Scientist: The target is the RNA chaperone Hfq from Paenibacillus sp. YN15.

Target sequence: MILLQEHQLSRLRKERSVCTIITINGARMKGVIDHFDKYVVLISESSGRSNMIFKHAISTIVEEKTKATKTSNHGGK

Starting minibinder: SLKELRKEILDLAKKAVEEAKKAKRDIPLRVIAAGGSPEMDADDMREFGEQSVKAAKNGILNSWSEENLHELRSLLRVMIIVAKKNQ

Colleague: Every structure and effect on binding here is a model's plausible guess, computed rather than measured.

Scientist: The first round puts R30K and V82T into the binder. Is that a stronger binder, a weaker one, or no change?

Colleague: A much weaker one, by prediction. K30 keeps the backbone hydrogen bonds to target S50 and M52, but loses arginine's hydrogen bond to target N51 and its packing against R49. On helix 3, V82 rests against target L42 and S50, whereas the more polar threonine only grazes S50. Either loss could matter, and neither substitution is kept.

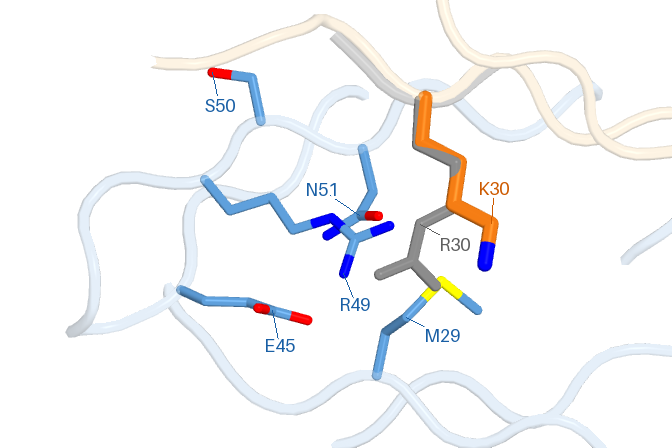
R30K near target R49, S50 and N51, with the old side chain gray, the new one orange and target residues blue. Each close-up shows one of several predicted models, with close polar atoms joined by dashes; only those that persist from model to model count as bonds in the text.

Scientist: What does L29Q do to the strength of the complex?

Colleague: It is predicted to weaken it greatly. L29, on binder strand 1, lies against target S50, which glutamine hardly reaches. Helix 3 gains some packing, but not enough to compensate, so a hydrophobic side chain seems to suit position 29 better.

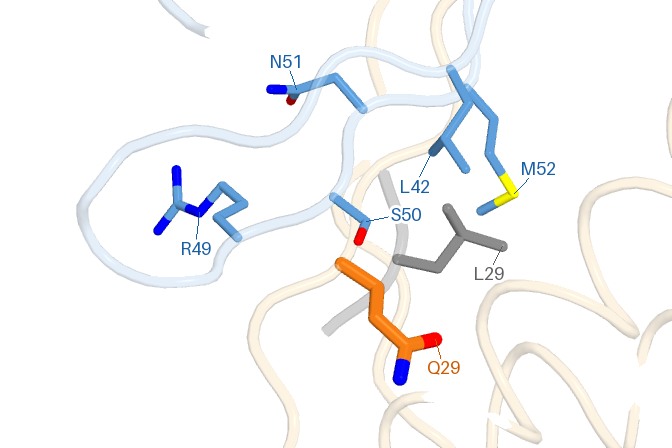
L29Q beside target L42, S50 and M52.

Scientist: Good or bad for binding: P28H with A33V?

Colleague: Very bad, in the model. Binder P28 sits in a loop brushing target R49 and S50, and A33, on strand 1, meets target F54. The variant cannot be placed reliably on the target, so there are no new contacts to show which substitution is responsible.

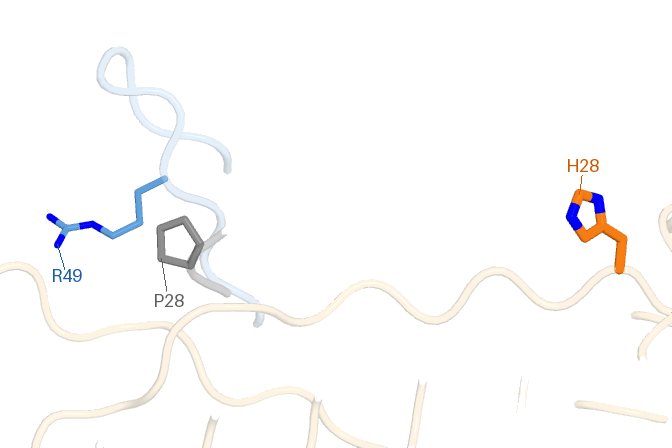
P28H near target R49, with the variant laid onto the earlier design's pose.

Scientist: Can L75E with V78L be regarded as beneficial for engaging the target?

Colleague: No, the pair is predicted to be highly detrimental. On helix 3, L75 and V78 both cover target M52, and V78 also meets target L42. The variant has no dependable docking arrangement. Putting a charge on this hydrophobic patch is a plausible cause, though V78L could contribute.

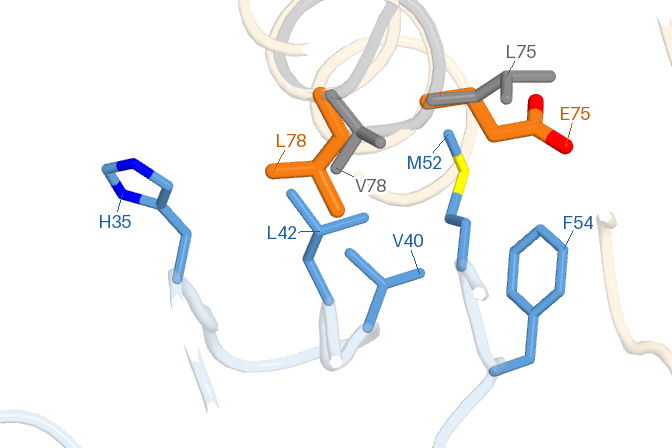
L75E and V78L with target V40, L42, M52 and F54.

Scientist: Is the K15R variant worth synthesizing if I want tighter binding?

Colleague: Probably not; predicted binding looks unchanged. Neither side chain makes lasting contact with the target from helix 1. A backbone hydrogen bond appears between binder A34 and target N25 without evident benefit, and the starting design remains the parent sequence.

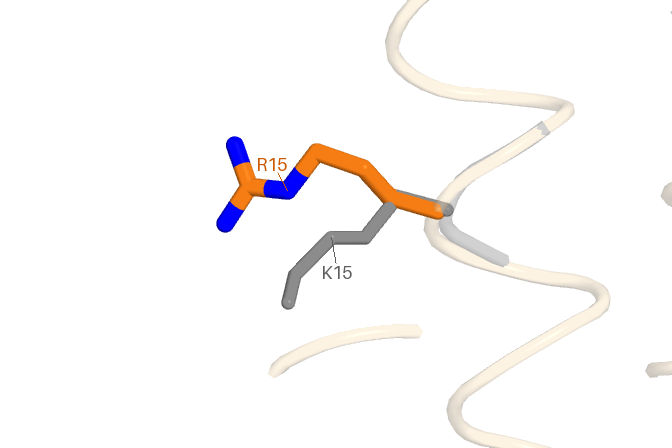
K15R, with no target residue close enough to draw.

Scientist: Where do E67I and V78M together fall: stronger, weaker or unchanged?

Colleague: Weaker, the model says. I67 leans on target Y39, which glutamate only skims. M78 keeps valine's partners and adds target H35, F36, D37 and V40, while binder R30 stops packing against target N51. The added contacts don't explain the decline, but they show that touching more of the target need not help.

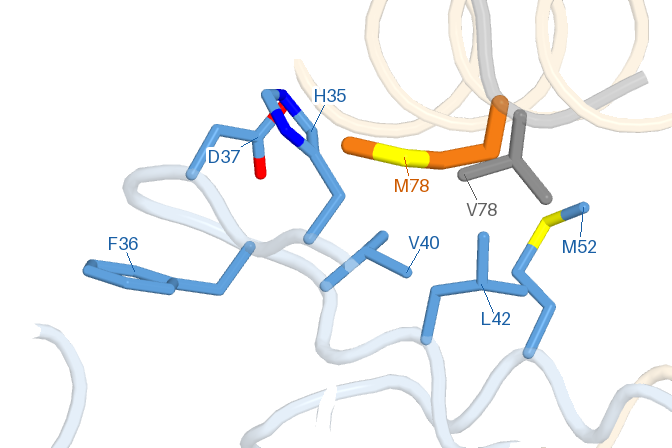
V78M among target H35, F36, D37, V40, L42 and M52.

Scientist: How do R30N and V78I affect the strength of the complex?

Colleague: They are expected to weaken it sharply. N30 retains the backbone pairing and a hydrogen bond to target N51. It sheds the nearby like charge of target R49, but also the packing against that residue. I78 adds contacts with target H35 and V40. Arginine's reach may matter, or position 78 may dislike extra bulk; this pair cannot separate the two.

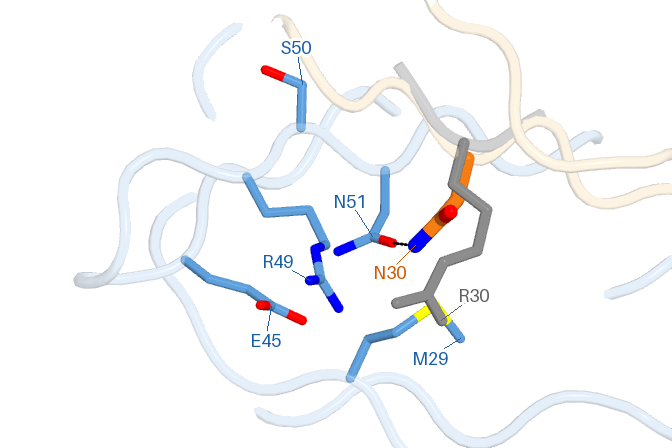
R30N near target R49, S50 and N51.

Scientist: Is N68G good or bad for binding?

Colleague: Good, according to the prediction. Neither asparagine nor glycine at this helix 3 position holds a contact with the target, so the interface offers no explanation. N68G joins the parent sequence.

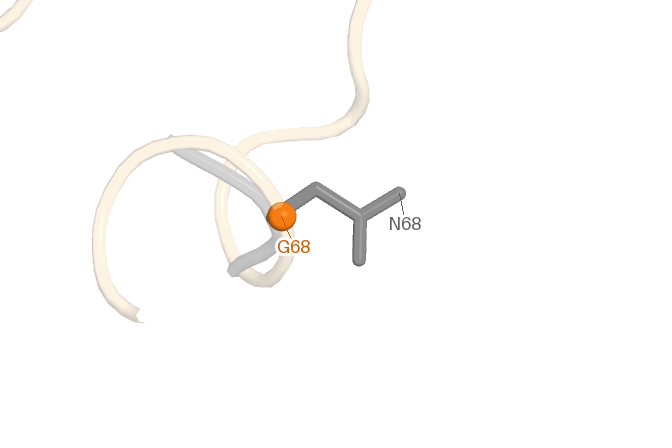
N68G, with no target residue near enough to show.

Scientist: Would you call I27R with A34K beneficial for engagement?

Colleague: Yes, the computed effect is beneficial. Both are in binder loops. R27 reaches target G48, where I27 has no consistent partner. K34 lies against target I24 and H56, which alanine merely brushes, and binder K85 gains a hydrogen bond to target S50. Longer side chains may extend the interface, though neither can take the credit alone. Both enter the parent sequence.

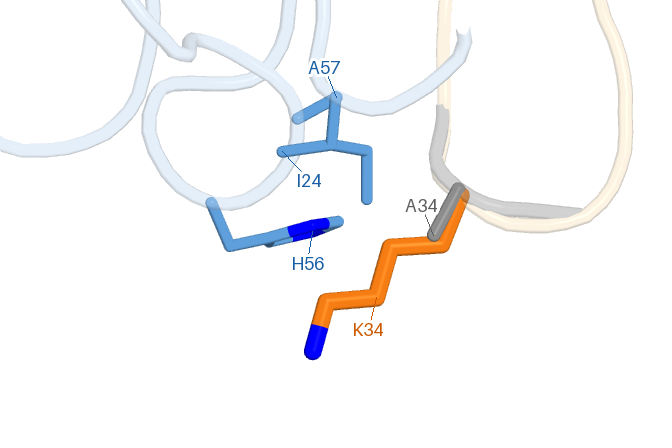
A34K beside target I24, H56 and A57.

Scientist: For tighter binding, is R30H worth making?

Colleague: No, it is predicted to bind worse. In the current parent sequence, R30 forms a salt bridge with target E45 and a hydrogen bond to target N51. Histidine loses both, although it keeps the backbone pairing and hydrogen bonds to target R49. Binder R27 also leaves target G48. The shorter, mostly neutral ring seems a poor replacement for arginine.

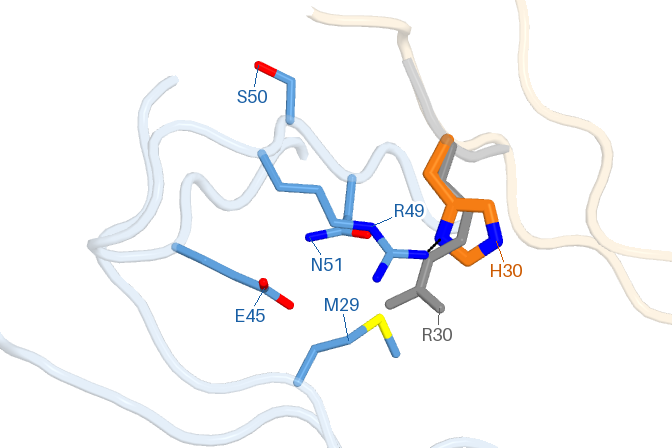
R30H near target E45, R49 and N51.

Scientist: Which bin does E67R belong in: stronger, weaker or no change?

Colleague: No change is predicted. Glutamate grazes target Y39, and arginine grazes both Y39 and H56. This position is probably too peripheral for the charge reversal to matter, and E67 stays.

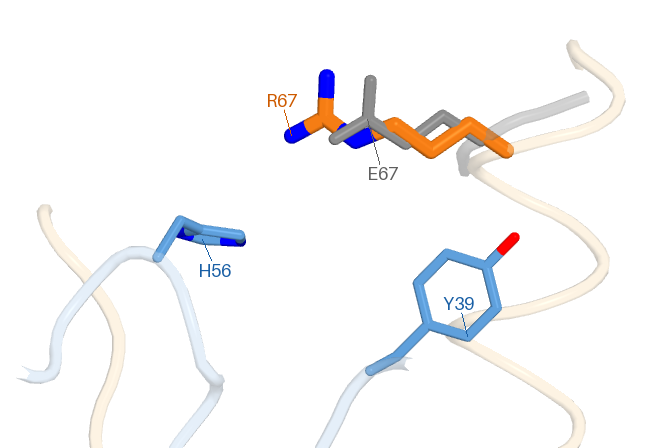
E67R near target Y39 and H56.

Scientist: What happens to the complex when E67R comes with K85R?

Colleague: Nothing notable, in the model. R67 again makes only glancing contact. R85 preserves lysine's salt bridge to target D34 and hydrogen bond to target S44, adding packing against D34 but losing the bond to target S50. Either positive side chain appears to serve, and the parent sequence is unchanged.

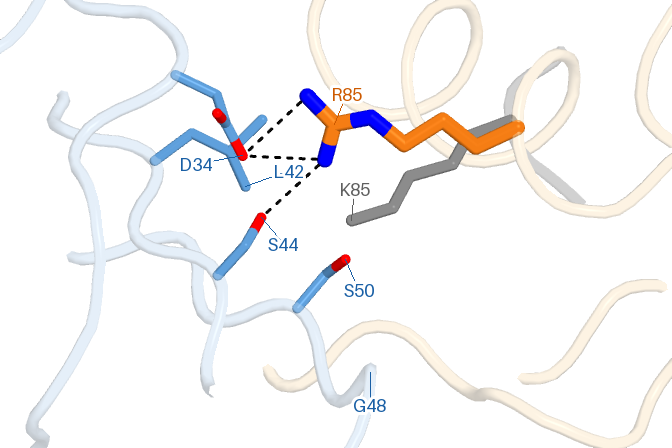
K85R beside target D34, S44 and S50.

Scientist: Good or bad for binding: H70E?

Colleague: Neither, by prediction. Like histidine, glutamate sits against target Y39, and it adds a hydrogen bond there. Meanwhile binder R30 loses its salt bridge to target E45, and binder E71 its hydrogen bond to target H56. These changes may cancel, or each may count for little. H70 stays.

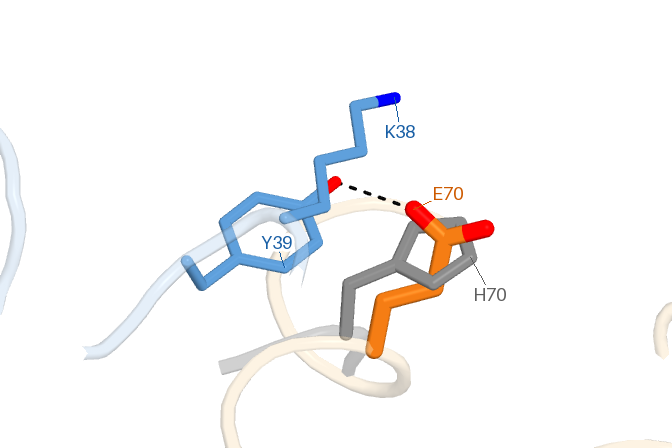
H70E next to target K38 and Y39.

Scientist: Can I32L with L75D be considered beneficial?

Colleague: No, it is modelled as severely detrimental, and the binder docks differently. I32 normally pairs its backbone with target M52 and F54 and nestles against target M29, N51 and I53; L32 has no stable contact. D75 abandons target M52 and hydrogen bonds to target H7. As with L75E, an acid probably suits the hydrophobic patch poorly, but neither round isolates position 75.

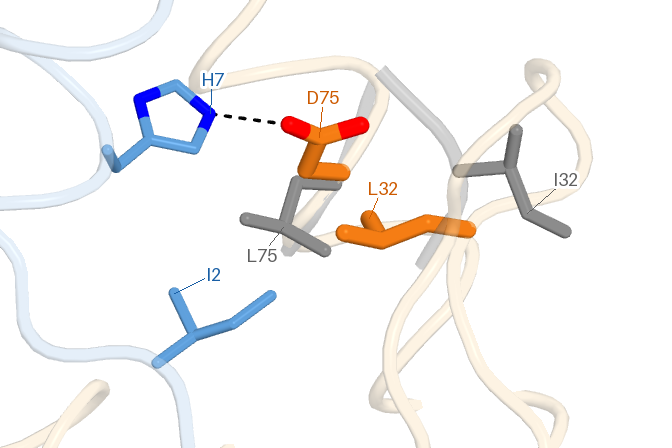
I32L and L75D with target I2 and H7, the old binder laid onto the new pose.

Scientist: Is P38K worth synthesizing for tighter binding?

Colleague: Yes, likely worth it, as predicted binding improves. Neither residue engages the target steadily, and the contact changes elsewhere are losses, which don't explain the gain. Position 38 is on binder strand 2, and proline lacks a backbone hydrogen bond donor, so replacing it might help the fold. P38K joins the parent sequence.

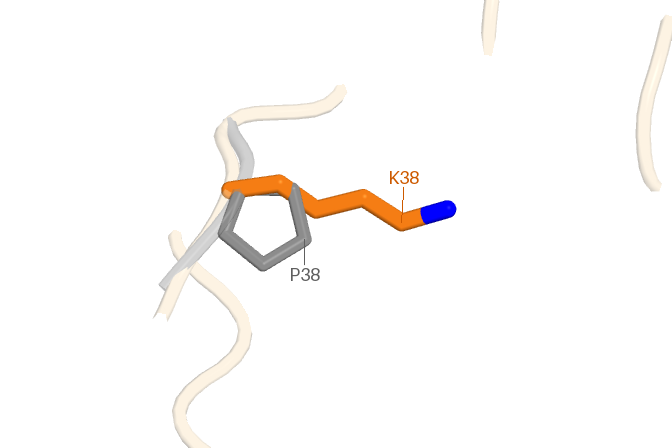
P38K, with no target residue within drawing distance.

Scientist: Does the reversion K34A give a stronger binder, a weaker one, or no change?

Colleague: No real change is expected. Alanine gives up the close packing against target I24 and H56, binder R27 loses target G48, and binder V82 and K85 lose target S50. Those contacts appear dispensable here. That hints that I27R matters more in the earlier pair, though it is not tested alone. The parent sequence keeps K34.

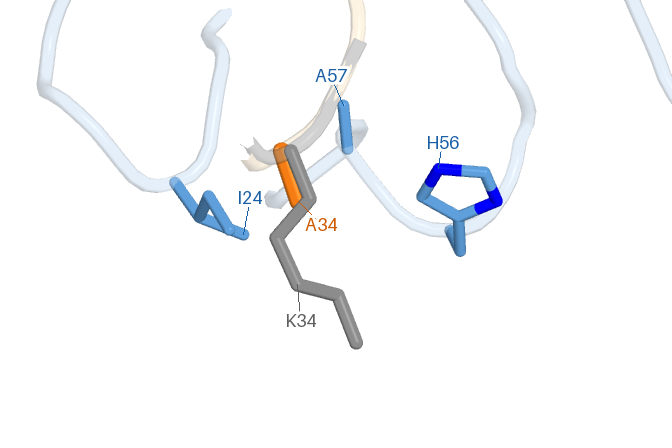
K34A near target I24, H56 and A57.

Scientist: What does L29R do to the strength of the complex?

Colleague: It weakens it, in the prediction. Leucine's packing against target S50 gives way to light contact with target R49, S50 and M52. Binder P28 gains a backbone hydrogen bond to target S50, but binder E39 loses its salt bridge to target R49, and binder R30 its packing against target N51. Together with L29Q, this suggests that polar side chains cannot replace leucine's fit.

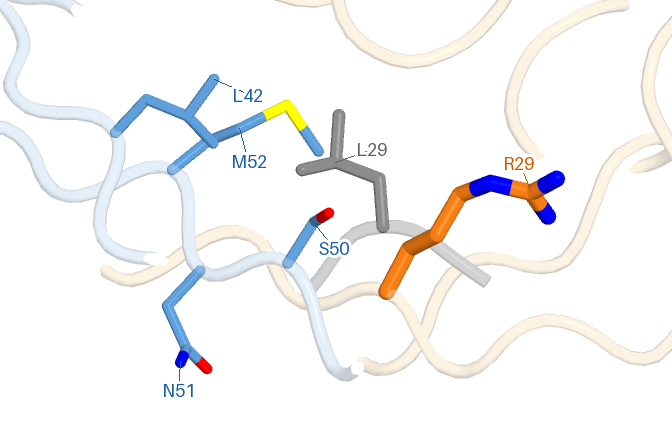
L29R beside target L42, S50 and M52.

Scientist: Is A33K good or bad for binding?

Colleague: Neither, as modelled. Both side chains rest against target F54, and lysine's extra length finds no new partner. A33 stays.

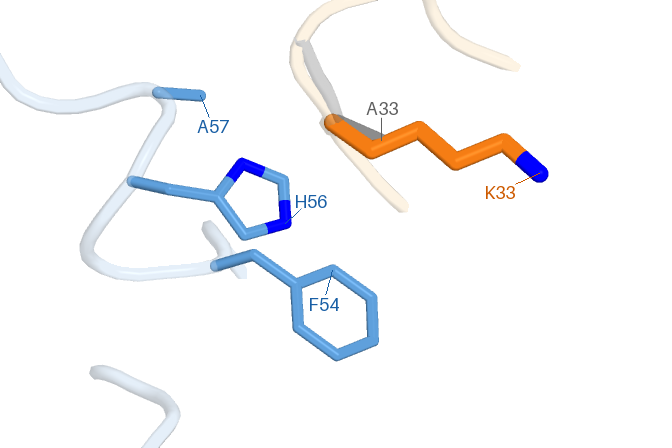
A33K near target F54, H56 and A57.

Scientist: Which design is best overall?

Colleague: The one carrying I27R, A34K, P38K and N68G. It is predicted to bind far better than the start, with a confidently modelled interface.

Final sequence: SLKELRKEILDLAKKAVEEAKKAKRDRPLRVIAKGGSKEMDADDMREFGEQSVKAAKNGILNSWSEEGLHELRSLLRVMIIVAKKNQ

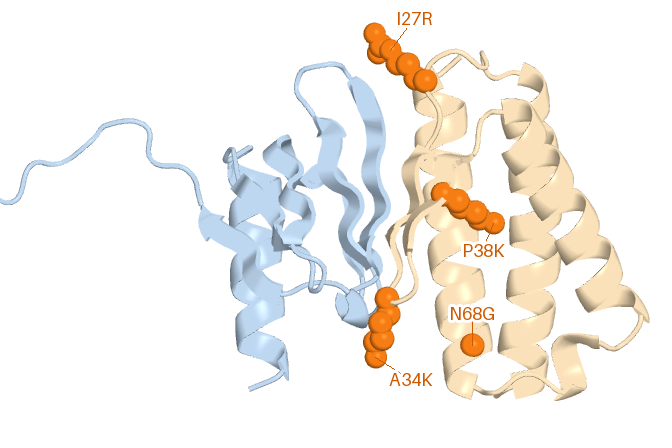
The whole final complex, with the target pale blue, the binder pale orange and side chains that differ from the start as orange spheres.

Scientist: So what does this target want from a binder?

Colleague: The predictions favor a strand that pairs with the target's own, through backbone bonds from binder R30 and I32 to target S50, M52 and F54. Along it, they prefer leucine at 29 and arginine at 30, while 33 accepts alanine or lysine.

They also favor a helix laying hydrophobic L75, V78 and V82 over target L42 and M52. Around that patch, binder S74 hydrogen bonds to target D37, and lysine or arginine at 85 pairs with target D34. Binder positions 34, 67 and 70 tolerate some variation, and the gains from K38 and G68 show that residues without direct contacts deserve attention.

The clearest things to avoid are polar replacements for binder L29 and histidine at 30. Acids at 75, larger residues at 78 and other replacements for R30 also look unfavorable, though that evidence comes only from paired substitutions.